Client: My target comes from the low-density lipoprotein receptor-related protein 2-like protein of Hydractinia symbiolongicarpus. The site is an exposed strand with neighbouring loops.

Target: MIQPANLKTTVLDFTLMQITAVAFEKASNTIYYAQSNGKIKAVKDVYGKRPNKMIFNVKKPTALDIESCFGYLFIADSGSRSIIRYDTRHNISFTVVDGLSLPNALTVDKLTEKLFWADTTTDSYVYKYNF

Starting minibinder: MTKEEFIKKMEKYVKSVDEDSPTYDLLEEMLEKFKENELSDEDSEYALSLMKKMQKEDGDPDYLYEKYKDDFRDLFGNFVLIQKPVPSQ

Computed backbone of the complex, before any changes:
């Protein structure tokens, strides 16, 4: 453990896989993370059963962000060259856009309900999607 | 025992555990790592015996980490923690 001597922690999840993206949803105290094998997991800090869960699977996730008003997890997937919206409340996925080159960044503006993403093999484009 | 025979036994241990538990995730990841690497017969037997022991566990990630972290490091090297600070009181 490489932590400061006076800092204690609780392990919420433990994985042998590399993590390629992380997002935090403050409203639900939930961490979403992506593994290099394509799995997307949700980790909650709760008492009781199943503090973590595999919720979805993609090919090569490179970025995540969460919009908590609707419960939308947005995933940049360089393997499918797509931006995917995963509805965490109904467990339904939707492809926001496909045919990208290398989607590797995204962010949600909660106030305007817009998604922005970057696609990096051409001029860096910033796109808008109303969700 | 051949690598394929190890894999079949490991698959049985993975299937014996509730798919929604943290233990299932770790066993599945151990199997994936075993398939990706070339382990000695000794380390392969060790990995198999470890999975047999783990499939009987019903614990949270903190428990599994504390109990098995050295075994994972010895067999597979790097691993990742998702953790939070304990609030000061």
């Amino acid at each position: 453990m490489i932590q400061p001597a006076n800092l204690k922690t609780t392990v919420l999840d433990f994985t042998l896989m590399q993590i390629t993206a992380v997002a935090f949803e403050k409203a639900s105290n939930t961490i979403y993370y992506a593994q290099s094998n394509g799995k997307i997991k949700a980790v909650k800090d709760v008492y009781g059963k199943r503090p973590n869960k595999m919720i979805f699977n993609v090919k090569k996730p490179t970025a995540l962000d969460i919009e908590s008003c609707f419960g939308y997890l947005f995933i940049a997937d360089s393997g499918s060259r797509s931006i995917i919206r995963y509805d965490t409340r109904h467990n339904i996925s939707f492809t926001v856009v496909d045919g990208l080159s290398l989607p590797n960044a995204l962010t949600v503006d909660k106030l305007t309900e817009k998604l922005f993403w970057a696609d990096t093999t051409t001029d860096s484009y910033v796109y808008k999607y109303n969700f | 025992m051949t690598k394929e025979e190890f894999i079949k036994k490991m698959e049985k241990y993975v299937k014996s555990v509730d798919e929604d538990s943290p233990t299932y995730d770790l066993l599945e990841e151990m199997l994936e790592k075993f398939k990706e690497n070339e382990l000695s017969d000794e380390d392969s037997e060790y990995a198999l015996s470890l999975m047999k022991k783990m499939q009987k566990e019903d614990g949270d990630p903190d428990y599994l980490y504390e109990k098995y972290k050295d075994d994972f490091r010895d067999l597979f090297g790097n691993f990742v923690l998702i953790q939070k600070p304990v609030p000061s009181q």

Consultant: Binder residues 80–86 pair with that strand, while two helices cover target Phe14 and Leu16. Replacements are always the binder's, and the residues they touch are the target's. All structures and binding changes here are computational predictions, not laboratory measurements.

Client: With that as template, what about K33Y/P61L/L81F/Q83T? Lys33 touches target Leu16 and Met17, Pro61 Leu12, Asp13 and Pro51, and Leu81 Val11 and Phe14; Gln83 hydrogen-bonds to Gln3 and Thr9.

Consultant: The modelled interface deteriorates sharply. Tyr33 only grazes Met17, Phe81 leaves Val11, and Thr83 makes neither hydrogen bond. These losses probably add up.

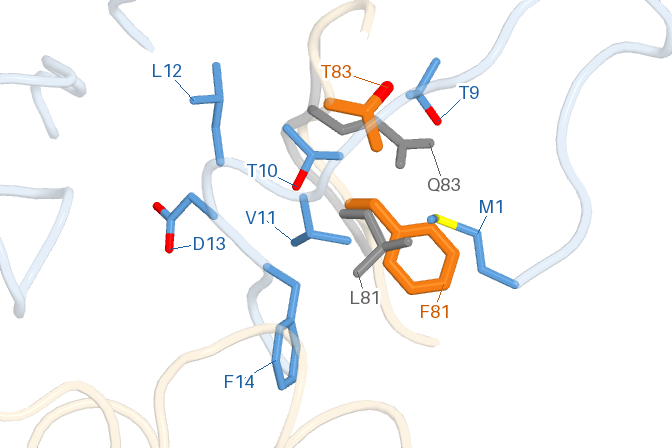
Q83T and L81F near target Val11 and Phe14, with old side chains gray, new ones orange and target residues blue. In every panel, a dashed line is a polar contact in that particular model; the description keeps to bonds found in a majority of the models.

Client: D25S/E29M? Both acids form salt bridges with target Lys41, and Glu29 hydrogen-bonds to Thr15, Gln35 and the Leu16 backbone.

Consultant: Computed binding drops steeply, with no reliable placement. Methionine cannot replace those polar bonds, a plausible cause.

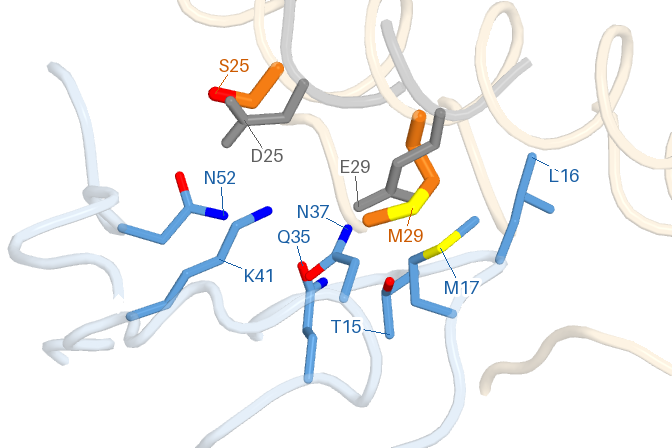
E29M and D25S, overlaid on the template's pose, near target Thr15 and Lys41.

Client: E29D/F79V/Q83L/K84I? Besides Glu29 and Gln83, this changes Phe79, against target Phe14 and Leu16, and Lys84, salt-bridged to Asp45.

Consultant: It is a poorer predicted binder. Asp29 keeps Thr15 and Leu16 but misses Gln35 and Lys41, Val79 reaches only Phe14, and Leu83 loses the hydrogen bonds. Ile84 gives up the salt bridge, which may matter.

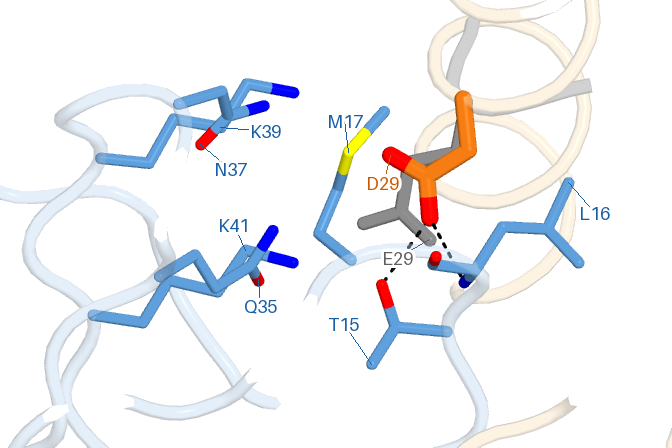
E29D near target Thr15, Gln35 and Lys41.

Client: E28A/E29D/E32R/F72Y? Alongside Glu29, Glu28 pairs with target Lys39, Glu32 hydrogen-bonds to Asn37, and Phe72 touches Phe14 and Leu16.

Consultant: Computed binding falls far, and the pose is uncertain. Removing acids and adding arginine near target lysines may be unfavorable.

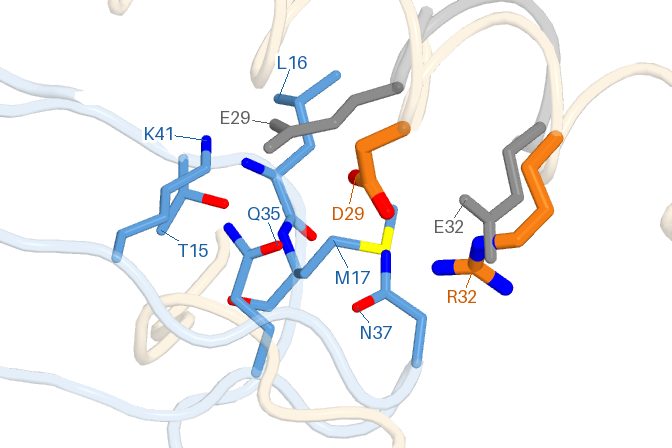
E29D and E32R, overlaid on the template's pose, near target Met17 and Asn37.

Client: F79M/Q83H, changing the cover on target Phe14 and Leu16 and the bonds to Gln3 and Thr9?

Consultant: The modelled interface holds level, so the template stays. Met79 covers both hydrophobic residues and His83 still bonds to Thr9, apparently adequate substitutes.

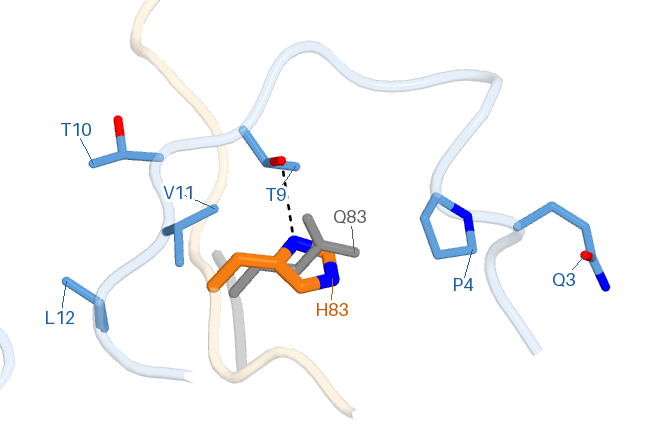
Q83H near target Gln3 and Thr9.

Client: D20S/E32K/Y65F/F72Y? Asp20 grazes target Arg50, Glu32 meets Asn37, Tyr65 covers Val11 and Phe14, and Phe72 covers Phe14 and Leu16.

Consultant: A much poorer predicted binder, without a dependable pose. Reversing a charge or shifting hydroxyls around Phe14 could be responsible.

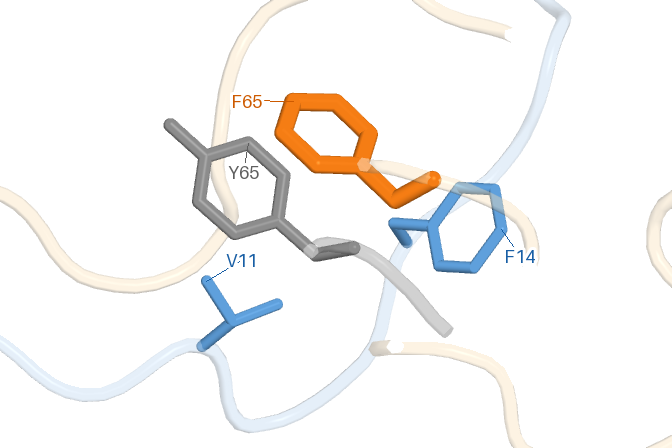
Y65F near target Val11 and Phe14.

Client: K33E/Y65F/I82M/Q83L? Lys33, Tyr65 and Gln83 have the contacts described; Ile82 nestles against target Asp13, Ile19, Ile31 and Tyr33.

Consultant: The modelled interface deteriorates badly, leaving no trustworthy pose. Flexible methionine may fit that hydrophobic cluster less well than branched isoleucine.

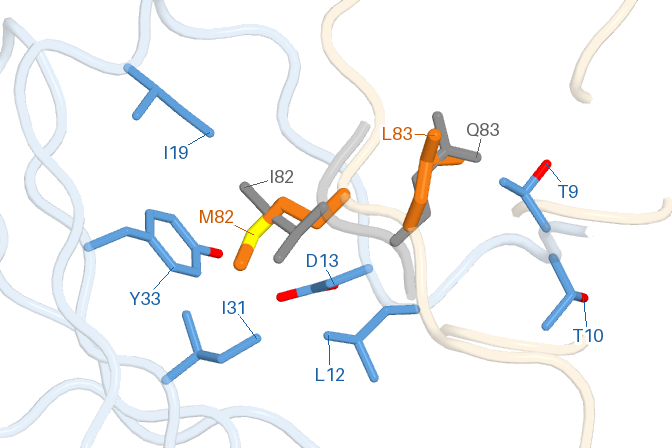
I82M and Q83L near target Thr9, Ile19 and Tyr33.

Client: K33E/Y65N/F79Y/P85V? The first three positions line target Val11, Phe14, Leu16 and Met17, and Pro85 rests on Leu7.

Consultant: Computed binding goes down heavily, and placement is unresolved. Greater polarity over that hydrophobic surface is a likely cost.

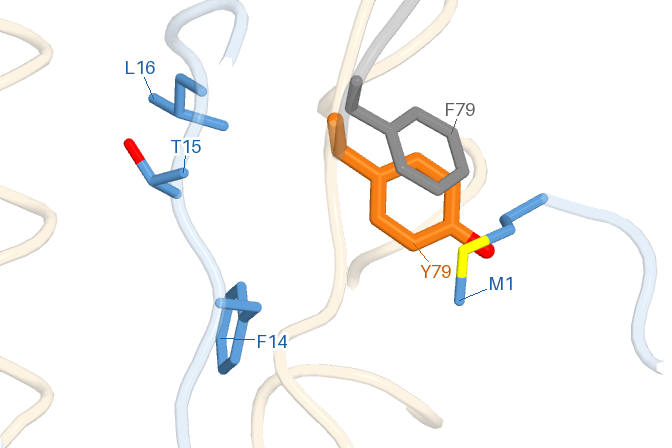
F79Y near target Phe14 and Leu16.

Client: P61R/Y65F/L81Y/I82N? Pro61 touches target Leu12, Tyr65 and Leu81 share Val11 and Phe14, and Ile82 meets the Ile19 cluster.

Consultant: This candidate is a far poorer predicted binder and finds no settled pose. Asparagine seems ill-suited to that cluster, though it isn't tested alone.

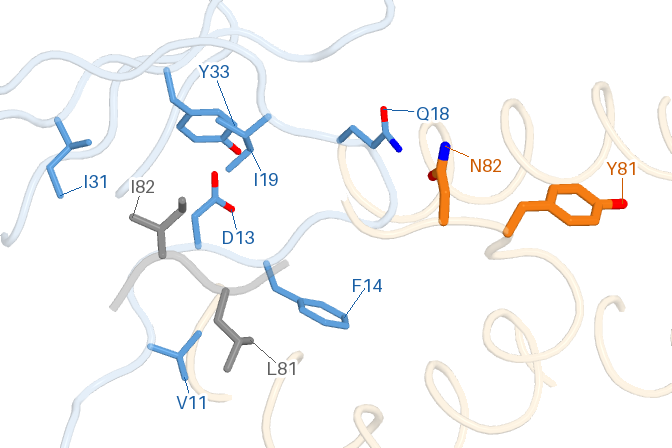
I82N and L81Y, overlaid on the template's pose, near target Phe14 and Ile19.

Client: P22S/D25Y/V80I/I82T? Pro22 brushes target Pro51 and Asn52, Asp25 pairs with Lys41, and Val80 and Ile82 both touch Ile19.

Consultant: Computed binding plunges, with no credible arrangement. Losing an acid and shrinking residue 82 may both contribute.

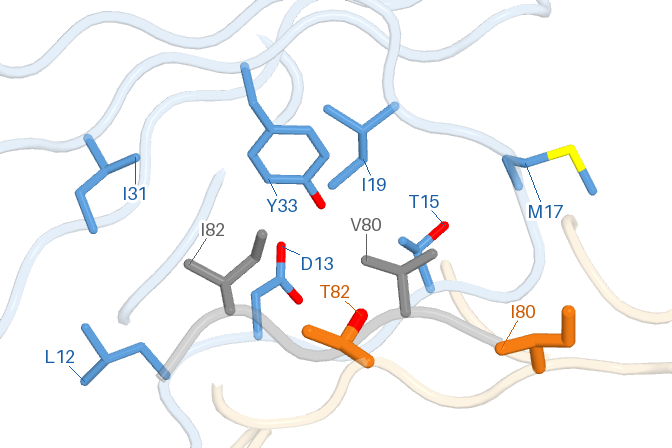
I82T and V80I, overlaid on the template's pose, near target Ile19 and Tyr33.

Client: F79V/V80N? Phe79 covers target Phe14 and Leu16; Val80 touches Ile19 and pairs its backbone with Thr15.

Consultant: The modelled interface improves, making this the template. Asn80 keeps those contacts and adds a hydrogen bond to the Met17 backbone, perhaps securing the end of the strand pairing. Val79 touches only Phe14, which binder Leu64 now also reaches. Neither replacement can take sole credit.

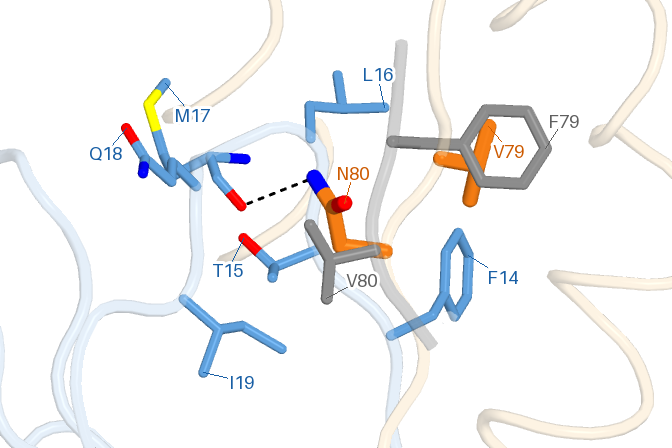
V80N and F79V near target Phe14, Met17 and Ile19.

Client: E28L/E29L/Y65R/N78V? The acids bond to target Lys39, Thr15 and Gln35, Tyr65 covers Val11 and Phe14, and Asn78 skims Leu16.

Consultant: Computed binding goes down drastically, and no convincing pose emerges. Leucines facing polar partners and arginine facing hydrophobic ones both look mismatched.

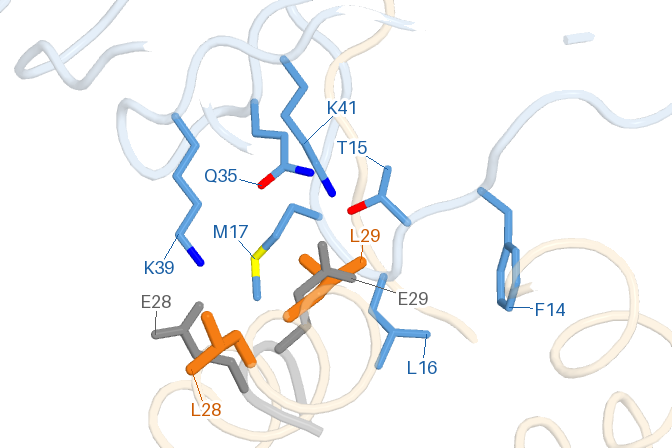
E29L and E28L, overlaid on the template's pose, near target Thr15 and Lys39.

Client: L26I/Q55Y/N80S/Q83L? Leu26 touches target Phe14, Gln55 has no steady partner, Asn80 bonds to the Met17 backbone, and Gln83 to Thr9.

Consultant: Computed binding barely moves; the template stands. Ser80 preserves the Met17 bond and Ile26 the Phe14 contact. Leu83 lies against Thr9 and Val11, suggesting its predecessor's hydrogen bond is dispensable.

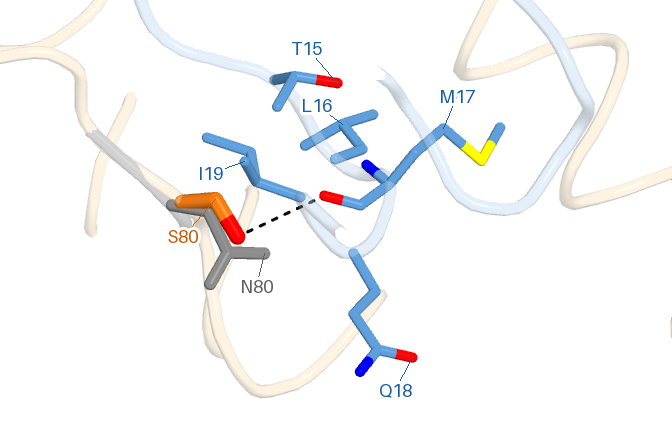
N80S near target Thr15 and Met17.

Client: E19Q/V79L? Glu19 has no lasting contact, and Val79 touches target Phe14.

Consultant: It is a comparable predicted binder and isn't adopted. Gln19 stays unengaged and Leu79 touches Phe14, so position 79 seems to accept various hydrophobic shapes.

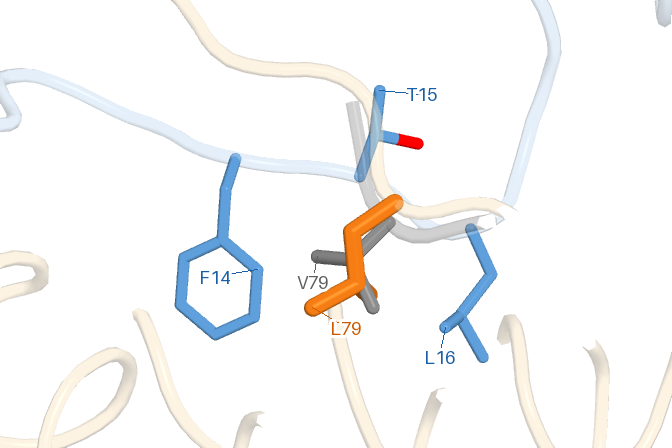
V79L near target Phe14.

Client: E19D/D60E/L64K/L81R? Glu19 is free, Asp60 pairs with target Lys49, Leu64 touches Phe14, and Leu81 Val11.

Consultant: The modelled interface deteriorates. Glu60 and Lys64 lose their partners, and although Arg81 still touches Val11, binder Tyr65 no longer does. Charges probably suit this hydrophobic patch poorly.

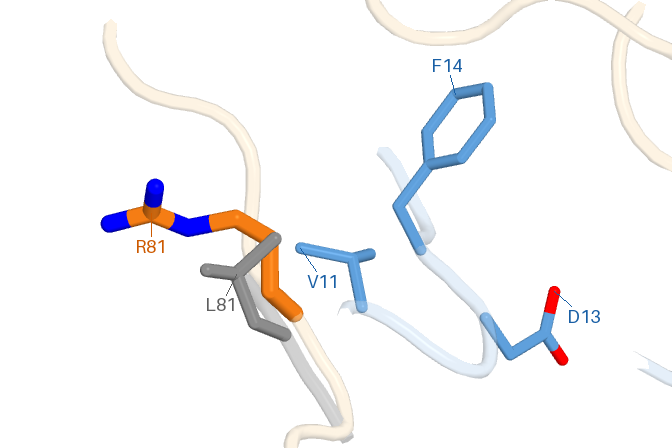
L81R near target Val11 and Phe14.

Client: K33S/Y65K/F72L/I82K? The first three cover target Val11, Phe14, Leu16 and Met17 between them; Ile82 sits in the Ile19 cluster.

Consultant: A far poorer predicted binder, with its position undetermined. Burying lysines while removing aromatic cover is probably costly.

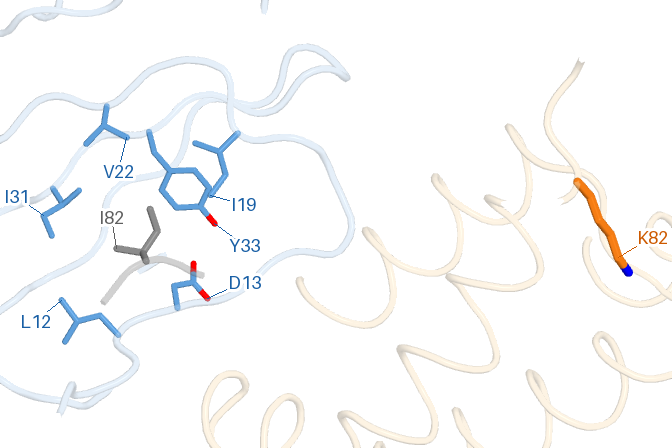
I82K, overlaid on the template's pose, near target Ile19, Ile31 and Tyr33.

Client: P22V/L26V/E29D/L81T? Pro22 grazes target Arg50, Leu26 touches Phe14, Glu29 bonds to Thr15, Gln35 and the Leu16 backbone, and Leu81 touches Val11.

Consultant: Computed binding goes up, and this becomes the template. The contacts largely persist, though Asp29 loses Gln35, and binder Asp62 gains backbone hydrogen bonding with Val11. Smaller side chains may let the binder settle closer. E29D also appears in poorer candidates, so its own contribution is unclear.

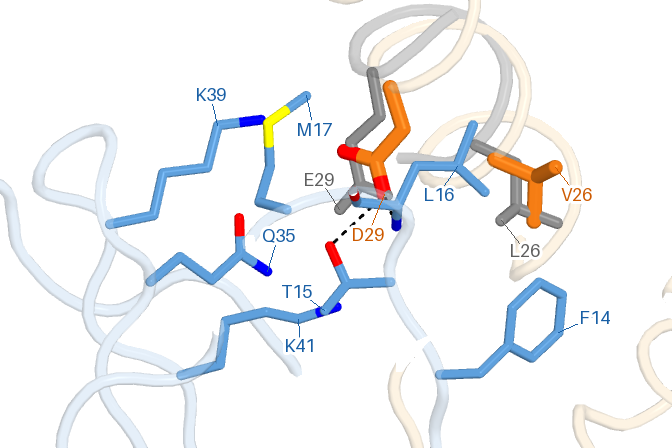
E29D and L26V near target Phe14, Thr15 and Leu16.

Client: E32D/Q83Y? Both hydrogen-bond and pack: Glu32 around target Met17 and Asn37, Gln83 around Thr9 and Val11.

Consultant: Here computed binding goes down. Asp32 keeps its Asn37 bond but packs less, and Tyr83 drops the Thr9 bond. Binder Thr81 leaves Val11 and Asp62 loses its backbone pairing there, so the bulky ring may disturb its neighbours.

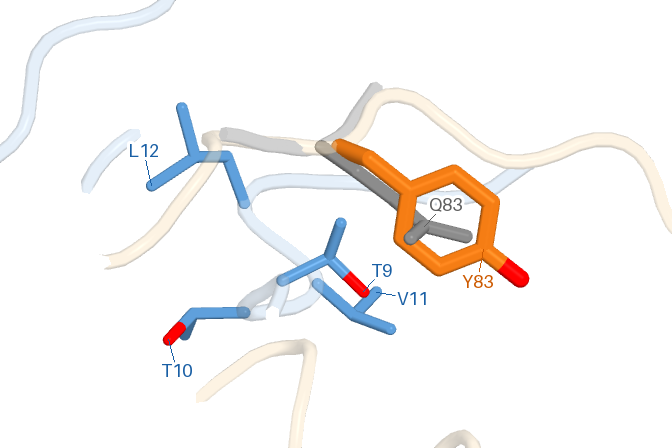
Q83Y near target Thr9 and Val11.

Client: D29S/Y65F/I82T/P85S? Asp29 bonds to target Thr15 and Leu16, Tyr65 covers Val11 and Phe14, Ile82 fills the Ile19 cluster, and Pro85 touches Leu7.

Consultant: The modelled interface deteriorates severely. Phe65 keeps its contacts, but Ser29 loses Thr15 and Ser85 leaves Leu7. Thr82 retains backbone pairing and Tyr33 while losing Leu12, Ile19 and Ile31, suggesting that pairing alone is insufficient.

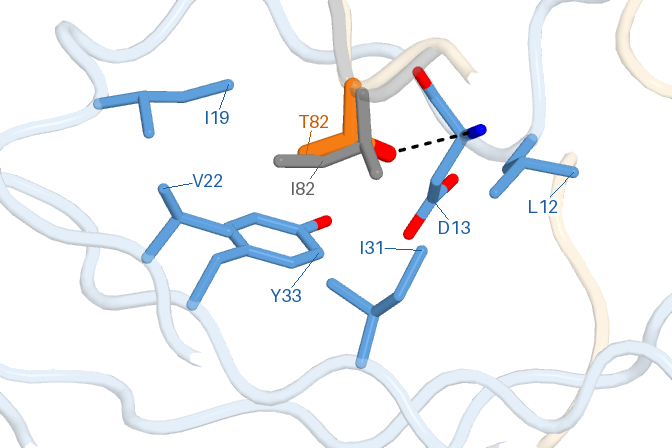
I82T near target Ile19, Ile31 and Tyr33.

Client: Which design is best overall?

Consultant: The one carrying P22V/L26V/E29D/F79V/V80N/L81T, a far better predicted binder than the start, with a confidently modelled interface.

Final sequence: MTKEEFIKKMEKYVKSVDEDSVTYDVLEDMLEKFKENELSDEDSEYALSLMKKMQKEDGDPDYLYEKYKDDFRDLFGNVNTIQKPVPSQ

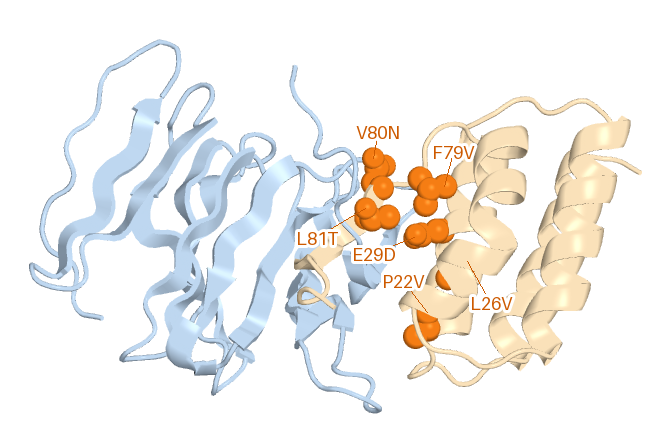
The final complex, target pale blue and binder pale orange, with changed side chains as orange spheres.

Client: What does this target want?

Consultant: The predictions favor a binder strand pairing along target Lys8 to Thr15, with Ile82 in the Ile19 cluster, Lys84 beside Asp45, and asparagine or serine at 80 bonding to the Met17 backbone. They favor Tyr65, Phe72 and hydrophobic residues at 26, 64 and 79 around target Phe14, with Lys33 across Leu16 and Met17. Acids suit binder positions 25, 28, 29 and 32, facing target Lys41, Lys39, Thr15 and Asn37.

They disfavor stripping those acids, putting charges on the hydrophobic patch, shrinking Ile82 and, possibly, tyrosine at 83. Every candidate changing binder position 33, 65, 72 or 82 fares far worse, but always with other replacements, so their individual importance remains an inference.